User: The target is bacterial GDP-mannose pyrophosphatase: MSTKRREIFSGRIVQLGIETATLPNGRTVDLEVIRHPGASAVVPLHADQTVTLVHQYRHAGGGMHYEVPAGVLEAGEAPALCAARELSEEVQLRAARLIPLSTIHTTPGFTDERIHLFLGLDLQPTSDAPEDDEYIRVVRMPLQEALSMTQDGRITDAKTICALHLAARHTPATESRPSAEDCPSRLAHDPDAA
The starting minibinder is: GELERLEFKLKNLNKEYNEIYAEFMEIKKEYYENPNSEEAARLLAILAALEAQLNALYLALVDTQDKIDKLRRASGGGKSTKRERRNRRR

This is the structural model for those sequences.
């Protein structure tokens, strides 16, 4: 019995409770905690170095936001499968390569929400239908423009800022082949690995 | 039937992906804690192998889910799970 929880509100998005916790100093406190099933997000990076984002309305965020495709995990769903599902549903793309970038906590001060961040490569269209909701638009722009937008405040969504910058730092296959002076000798290499 | 078989396969693939994903993140943390160590080359090789495993599992997950979706559409039982997930995002 590690934590006692009293549920206050259980909605479609928010699972709010009061959790009685023992702090490292031995004191017991009641904390407001929102429990969240977790989410996945994908940077869809095209071969021409453009990214696909969504531009969607977020009431709590005060208007329209540029975001990477993302969505909530279903029970037991692998983060990568969630990423693929949301990529197809939101922007009608499928990635043949999906590279894990990081997992972030969004706001650990009051929620256990984690977002699994991925880089999606070798993109192909899917036959998924666009959503009917006119509050979401698919946009495509150079990666460098998207990064600039995180600097000048046109992109303020935390997971999107993190994912874009992690994707930009991800080195292509050429980094896995250092110069002859730096390369460790590898006798067996699986060519199917990538 | 075939749908039940595929759903069971998907559940097992999800479990395997989650296990390999956890190992990948643990080894990645170990590598970044001391990337100039004598063990760094070994850790990078392990990470490359785990990444390859994760991508193979990812492709199997997607393939299996595509087959499930096809069978559900053929039975005429299309679900509004997309609409329900959208509501959860607001």
């Amino acid at each position: 019995m590690s934590t006692k929880r009293r549920e206050i509100f259980s909605g479609r998005i928010v699972q709010l409770g009061i959790e009685t916790a023992t702090l490292p100093n031995g004191r017991t406190v009641d904390l407001e905690v929102i429990r969240h099933p977790g989410a996945s997000a994908v940077v869809p990076l095209h071969a021409d170095q453009t990214v696909t984002l969504v531009h969607q309305y977020r009431h709590a965020g005060g208007g329209m936001h540029y975001e990477v495709p993302a969505g909530v995990l279903e029970a037991g769903e692998a983060p990568a499968l969630c990423a693929a599902r949301e990529l197809s549903e939101e922007v009608q793309l499928r990635a043949a390569r999906l590279i894990p970038l990081s997992t972030i906590h969004t706001t650990p001060g009051f929620t256990d929400e984690r977002i699994h961040l991925f880089l999606g490569l070798d993109l192909q269209p899917t036959s998924d239908a666009p959503e009917d909701d006119e509050y979401i638009r698919v946009v495509r722009m150079p990666l460098q423009e998207a990064l600039s937008m995180t600097q000048d405040g046109r992109i303020t969504d935390a997971k999107t800022i993190c994912a874009l910058h992690l994707a930009a730092r991800h080195t292509p296959a050429t980094e896995s082949r250092p110069s002859a002076e730096d390369c460790p000798s590898r006798l067996a290499h699986d060519p199917d690995a990538a | 039937g075939e749908l039940e078989r595929l759903e069971f396969k998907l559940k097992n693939l999800n479990k395997e992906y989650n296990e390999i994903y956890a190992e990948f993140m643990e080894i990645k943390k170990e590598y970044y804690e001391n990337p100039n160590s004598e063990e760094a080359a070994r850790l990078l090789a392990i990470l490359a192998a785990l990444e390859a495993q994760l991508n193979a599992l990812y492709l199997a997950l997607v393939d299996t889910q595509d087959k499930i979706d096809k069978l559900r559409r053929a039975s005429g039982g299309g679900k509004s799970t997309k609409r329900e997930r959208r509501n959860r995002r607001r």

Model: Every structure and outcome here is predicted, with no measurements behind it.

User: Does swapping the binder's asparagine 55 to tyrosine, leucine 61 to methionine and arginine 85 to lysine compromise binding?

Model: Yes, predicted binding suffers, so the starting design stays. In helix 2, Tyr55 rests on the target's Arg97 but gives up a hydrogen bond to its Leu98 backbone, while Met61 trades target Leu81 for Ala78. In the binder's tail, Lys85 loses arginine's salt bridge to target Glu89. The lost polar contacts may explain the drop.

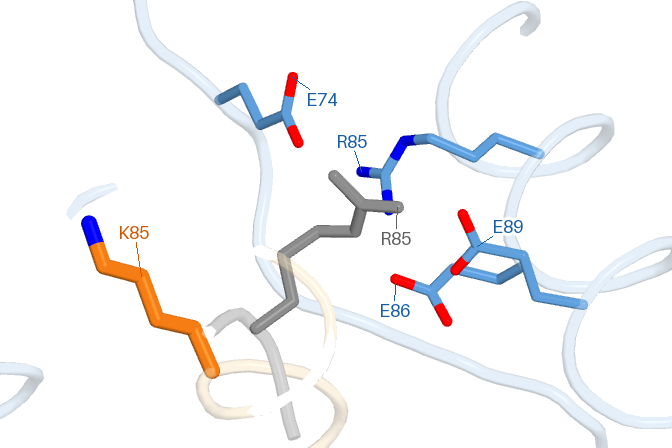
Arginine 85 to lysine, with the old side chain gray, the new one orange, and target Glu74, Arg85, Glu86 and Glu89 blue. Dashes in these pictures mark polar contacts in a single prediction; only those that persist from model to model count as bonds in the text.

User: Predict the consequence of leucine 54 to lysine, arginine 85 to glutamate and arginine 90 to leucine.

Model: Weaker engagement is predicted, so none is kept. Position 54 still only grazes target Pro100, and position 90 moves from target Ile13 to Lys159. Binder Glu85 loses the bridge to target Glu89, which plausibly repels it, and in the shifted pose binder Phe24 leaves Pro100.

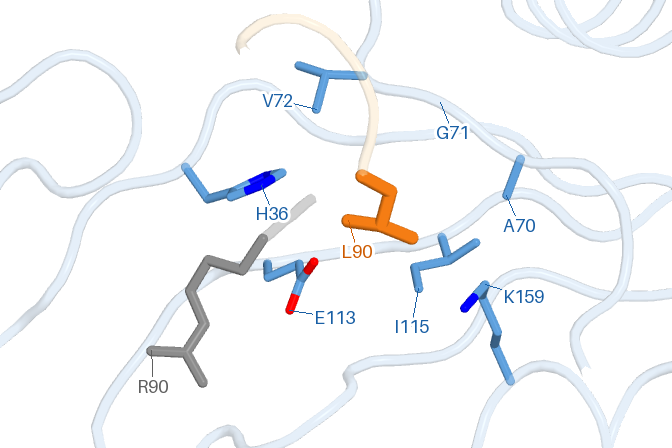
Arginine 90 to leucine near target Glu113, Ile115 and Lys159, with the old binder overlaid on the new pose.

User: I'm considering ordering tyrosine 58 to isoleucine with arginine 90 to serine. Does it bind better or worse?

Model: Worse, by prediction. Ile58 still meets target Ala80 and Leu98, but loses Ala84 and has no hydroxyl to bond with the Ala95 backbone. Ser90 gives up packing against target Ile13, and binder Tyr21 loses its hydrogen bond to target Thr103.

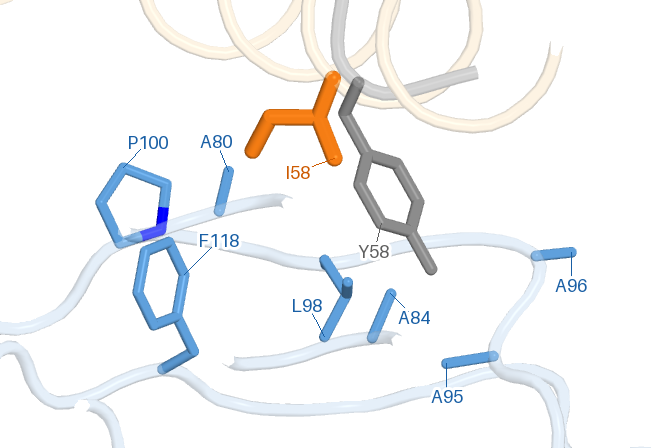
Tyrosine 58 to isoleucine among target Ala80, Ala84, Ala95 and Leu98.

User: Good or bad for binding: tyrosine 21 to tryptophan and leucine 61 to arginine?

Model: Bad, with a large predicted loss. In helix 1, Trp21 stays against target Pro100 but loses the bond to Thr103. Arg61 still contacts target Leu81, placing a charge beside a nonpolar side chain. Either could be responsible, and new contacts with target His170 and Glu131 don't compensate.

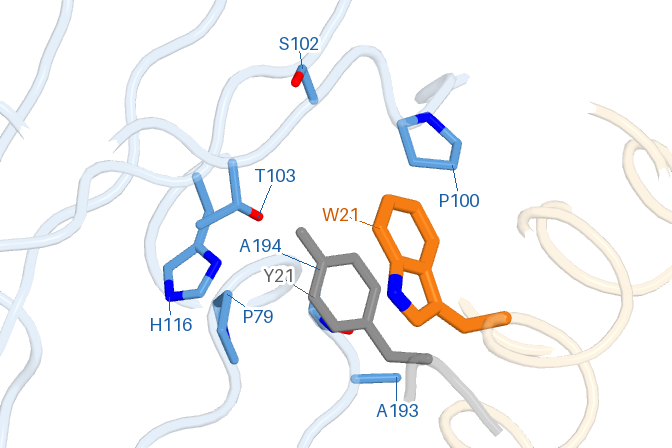
Tyrosine 21 to tryptophan beside target Pro79, Pro100, Thr103 and His116.

User: Do glutamate 51 to aspartate, arginine 89 to methionine and arginine 90 to threonine compromise binding?

Model: No, predicted binding about matches the start, which stays. Asp51 trades packing against target Ile99 for a salt bridge with Arg97. Met89 loses the bridge to target Glu90 and a backbone hydrogen bond to Arg58, but binder Thr90 now supplies such a bond. Gains and losses may cancel.

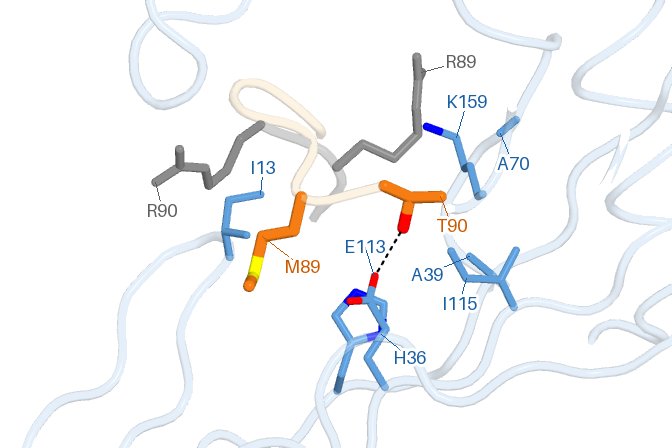
Arginine 90 to threonine and arginine 89 to methionine near target Ile13 and Ala39, with the old binder overlaid on the new pose.

User: What do you predict for glutamine 65 to alanine, lysine 82 to arginine and asparagine 87 to glutamate?

Model: No real change in engagement is expected, and none is kept. Ala65 still reaches target Leu81, Arg82 preserves contacts with target Glu89 and Ala129, and position 87 has only faint contacts to lose.

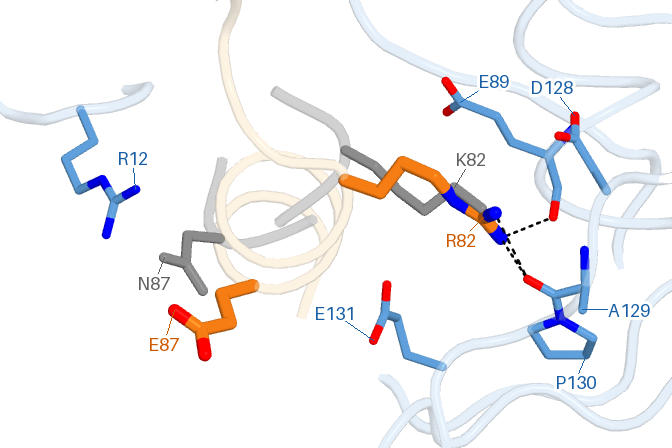
Lysine 82 to arginine and asparagine 87 to glutamate, with target Arg12, Glu89 and Ala129.

User: Would a variant with methionine 25 to phenylalanine and arginine 88 to tyrosine bind better or worse?

Model: Better; predicted binding improves, making this the best design so far. Where methionine only brushes target Ser102, Phe25 lies across Pro100, Leu101 and Ser102, and neighbouring binder Tyr21 gains target Phe118. In the tail, Tyr88 settles against target Ile13. Both rings plausibly cover nonpolar surface better, though this round can't separate their contributions.

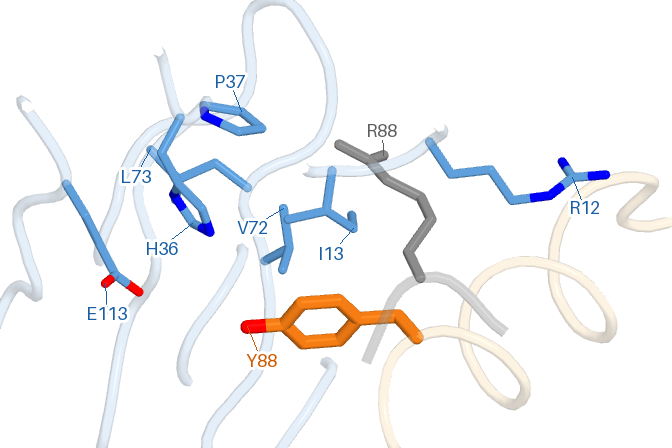
Arginine 88 to tyrosine near target Arg12, Ile13 and Val72.

User: On that design, are tyrosine 58 to lysine and arginine 86 to asparagine good or bad?

Model: Bad; computed binding is far worse. Lys58 keeps the bond to the target's Ala95 backbone but loses packing against Ala80, Ala84 and Ala95, suggesting the ring matters. Asn86 also forfeits salt bridges to target Glu131 and Asp133, and helix 2 loses packing against target Arg94 and Ala96.

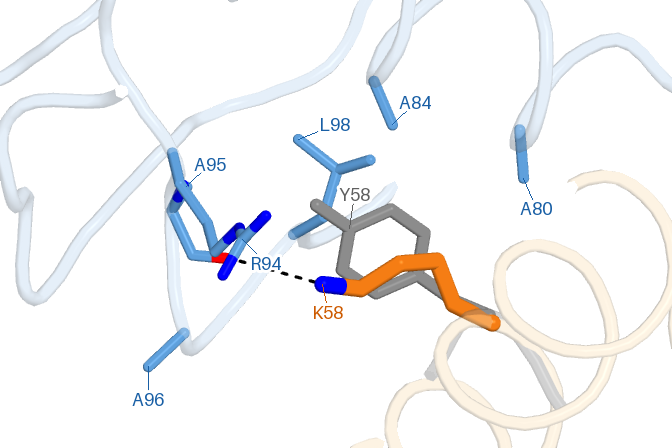
Tyrosine 58 to lysine among target Ala80, Ala84, Ala95 and Leu98.

User: Do glutamate 38 to methionine and arginine 90 to aspartate compromise binding relative to the best design so far?

Model: No, the prediction is about level, and neither is adopted. Loop position 38 has no stable target contact, and position 90 only skims the surface before and after. Binder Arg86 loses its bridge to target Glu131 without evident cost.

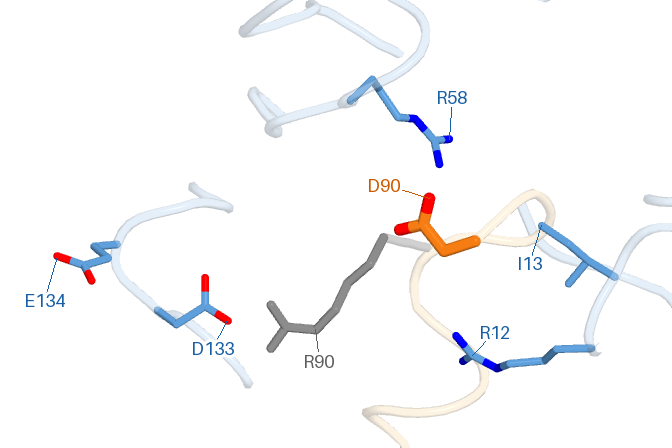
Arginine 90 to aspartate near target Ile13, Arg58 and Asp133.

User: Predict the effect of alanine 45 to glycine and glutamate 51 to glutamine.

Model: Modelled engagement hardly changes, so neither carries forward. Position 45 stays off the target, while Gln51 loosens the contact with target Ile99, which appears to matter little.

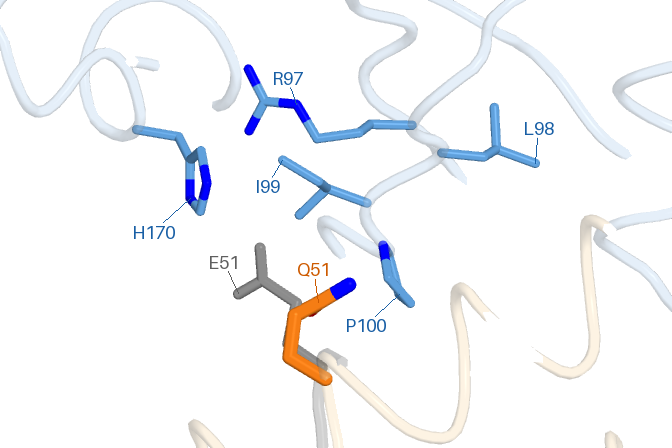
Glutamate 51 to glutamine beside target Arg97, Ile99 and His170.

User: If I order phenylalanine 24 to methionine, alanine 48 to isoleucine and glutamate 84 to isoleucine, is binding better or worse?

Model: Worse; predicted binding drops. Met24 still meets target Pro100, but binder Phe25 loses Pro100 and Leu101, and binder Asn14 loses its bond to the target's Ala78 backbone. Positions 48 and 84 make little or no contact either way, so the Phe24 ring may help seat helix 1.

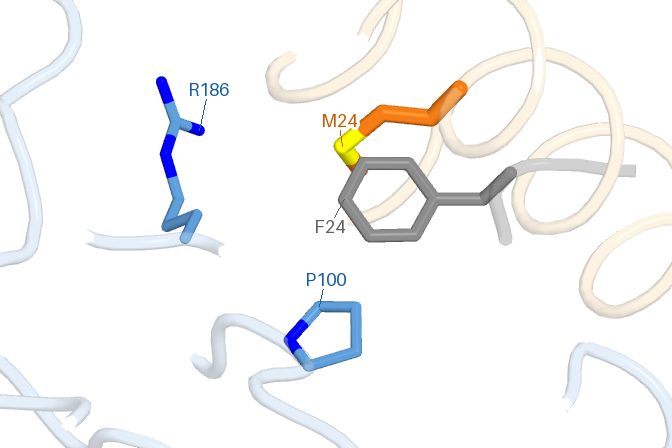
Phenylalanine 24 to methionine with target Pro100 and Arg186.

User: Good or bad: alanine 48 to methionine, leucine 59 to isoleucine and arginine 89 to isoleucine?

Model: Neither, by prediction, so the best design so far stands. Met48 finds no stable partner, Ile59 eases off target Ala96, and Ile89 loses only glancing contacts, including target Arg58 and Glu90.

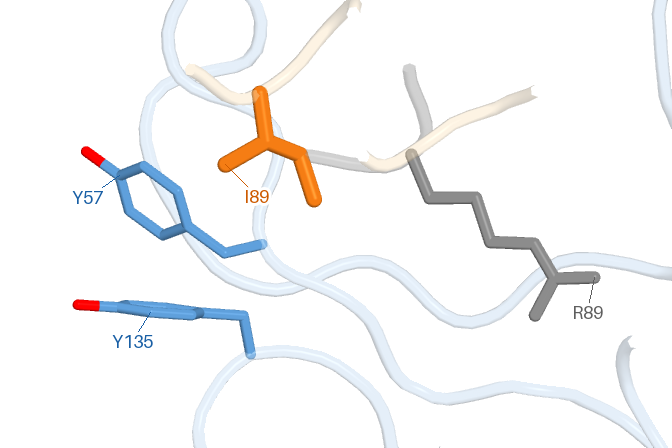
Arginine 89 to isoleucine with target Tyr57 and Tyr135, the old binder overlaid on the new pose.

User: Is binding compromised by leucine 44 to valine and arginine 90 to alanine?

Model: No, computed binding is about equal, and neither is retained. Position 44 sits outside the interface. Ala90 bonds to target Arg58 through its own backbone, which needs no long side chain.

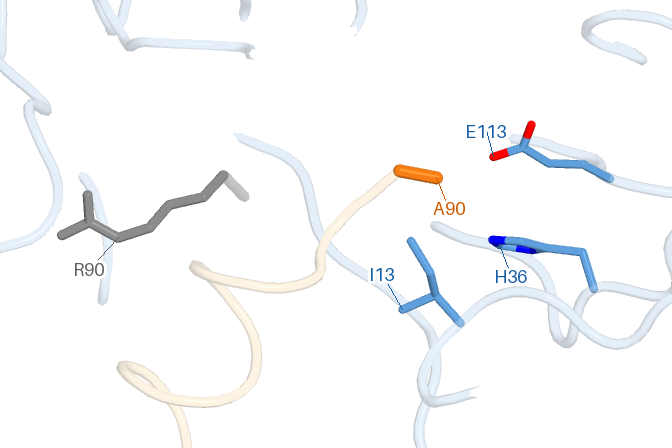
Arginine 90 to alanine near target Ile13, His36 and Glu113, with the old binder overlaid on the new pose.

User: Predict the consequence of lysine 28 to arginine, asparagine 55 to glutamine and lysine 70 to alanine.

Model: Stronger engagement is predicted, and all three join the best design so far. Arg28 keeps the hydrogen bond to the target's Leu101 backbone, Gln55 keeps those to its Ala96 and Leu98 backbone, and position 70 has no lasting contact. Packing against target Ala96 and Arg97 is lost, as is binder Arg86's bridge to target Glu131, so the contacts don't explain the gain.

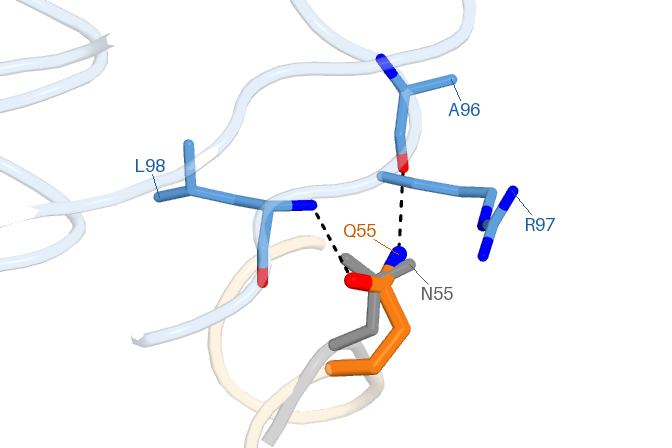
Asparagine 55 to glutamine beside target Ala96, Arg97 and Leu98.

User: Good or bad: leucine 10 to isoleucine, asparagine 14 to glutamine and phenylalanine 25 to tryptophan?

Model: Neither; predicted binding is about the same, and they aren't kept. Ile10 still meets target Leu81, Gln14 adds contact with it, and Trp25 covers the same residues as phenylalanine. Binder Arg28 loses its bond to target Leu101, perhaps offsetting the added packing.

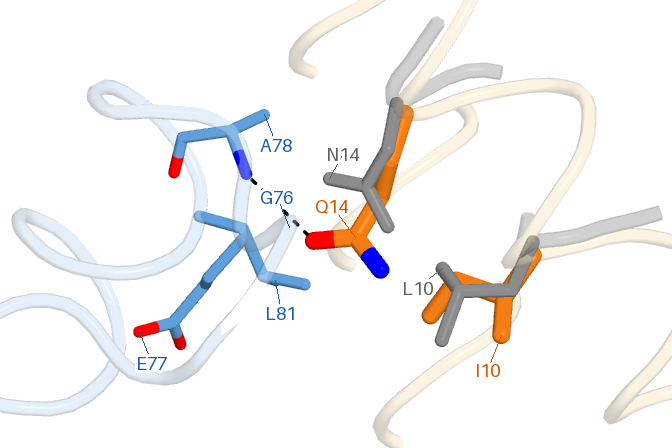
Asparagine 14 to glutamine and leucine 10 to isoleucine beside target Glu77, Ala78 and Leu81.

User: Which design is best overall?

Model: It is this one: GELERLEFKLKNLNKEYNEIYAEFFEIRKEYYENPNSEEAARLLAILAALEAQLQALYLALVDTQDKIDALRRASGGGKSTKRERRNYRR

It combines methionine 25 to phenylalanine, lysine 28 to arginine, asparagine 55 to glutamine, lysine 70 to alanine and arginine 88 to tyrosine. It is predicted to bind far better than the start, with a confidently modelled interface.

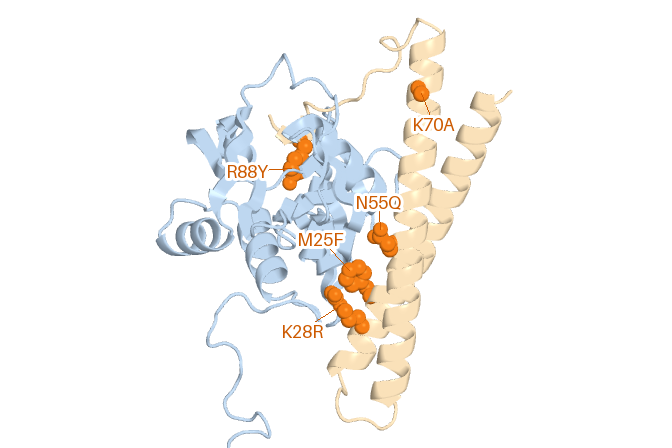
The final complex, with the target pale blue, the binder pale orange and the changed side chains as orange spheres.

User: What does this target want from a binder?

Model: The predictions favor aromatic rings at binder positions 21, 24 and 25, clustered around target Pro100. Tyrosine seems to suit 21 and 58, where the ring covers nonpolar surface and the hydroxyl can bond to target Thr103 and the Ala95 backbone, respectively. The target's exposed strand backbone takes hydrogen bonds from an amide at 55 and a long basic side chain at 28. Binder Leu10 and Leu61 cover target Leu81, while binder Val62 and Asp66 engage target Arg94.

In the tail, the predictions favor arginines at 85 and 86, facing target Glu89, Glu131 and Asp133. Tyrosine at 88 accompanies a gain, while 89 and 90 tolerate several replacements.

They argue against losing the rings at 24 or 58, tryptophan at 21, tyrosine at 55, a charge at 61 and an acid at 85. Each comes with other swaps, so those individual warnings remain inferences.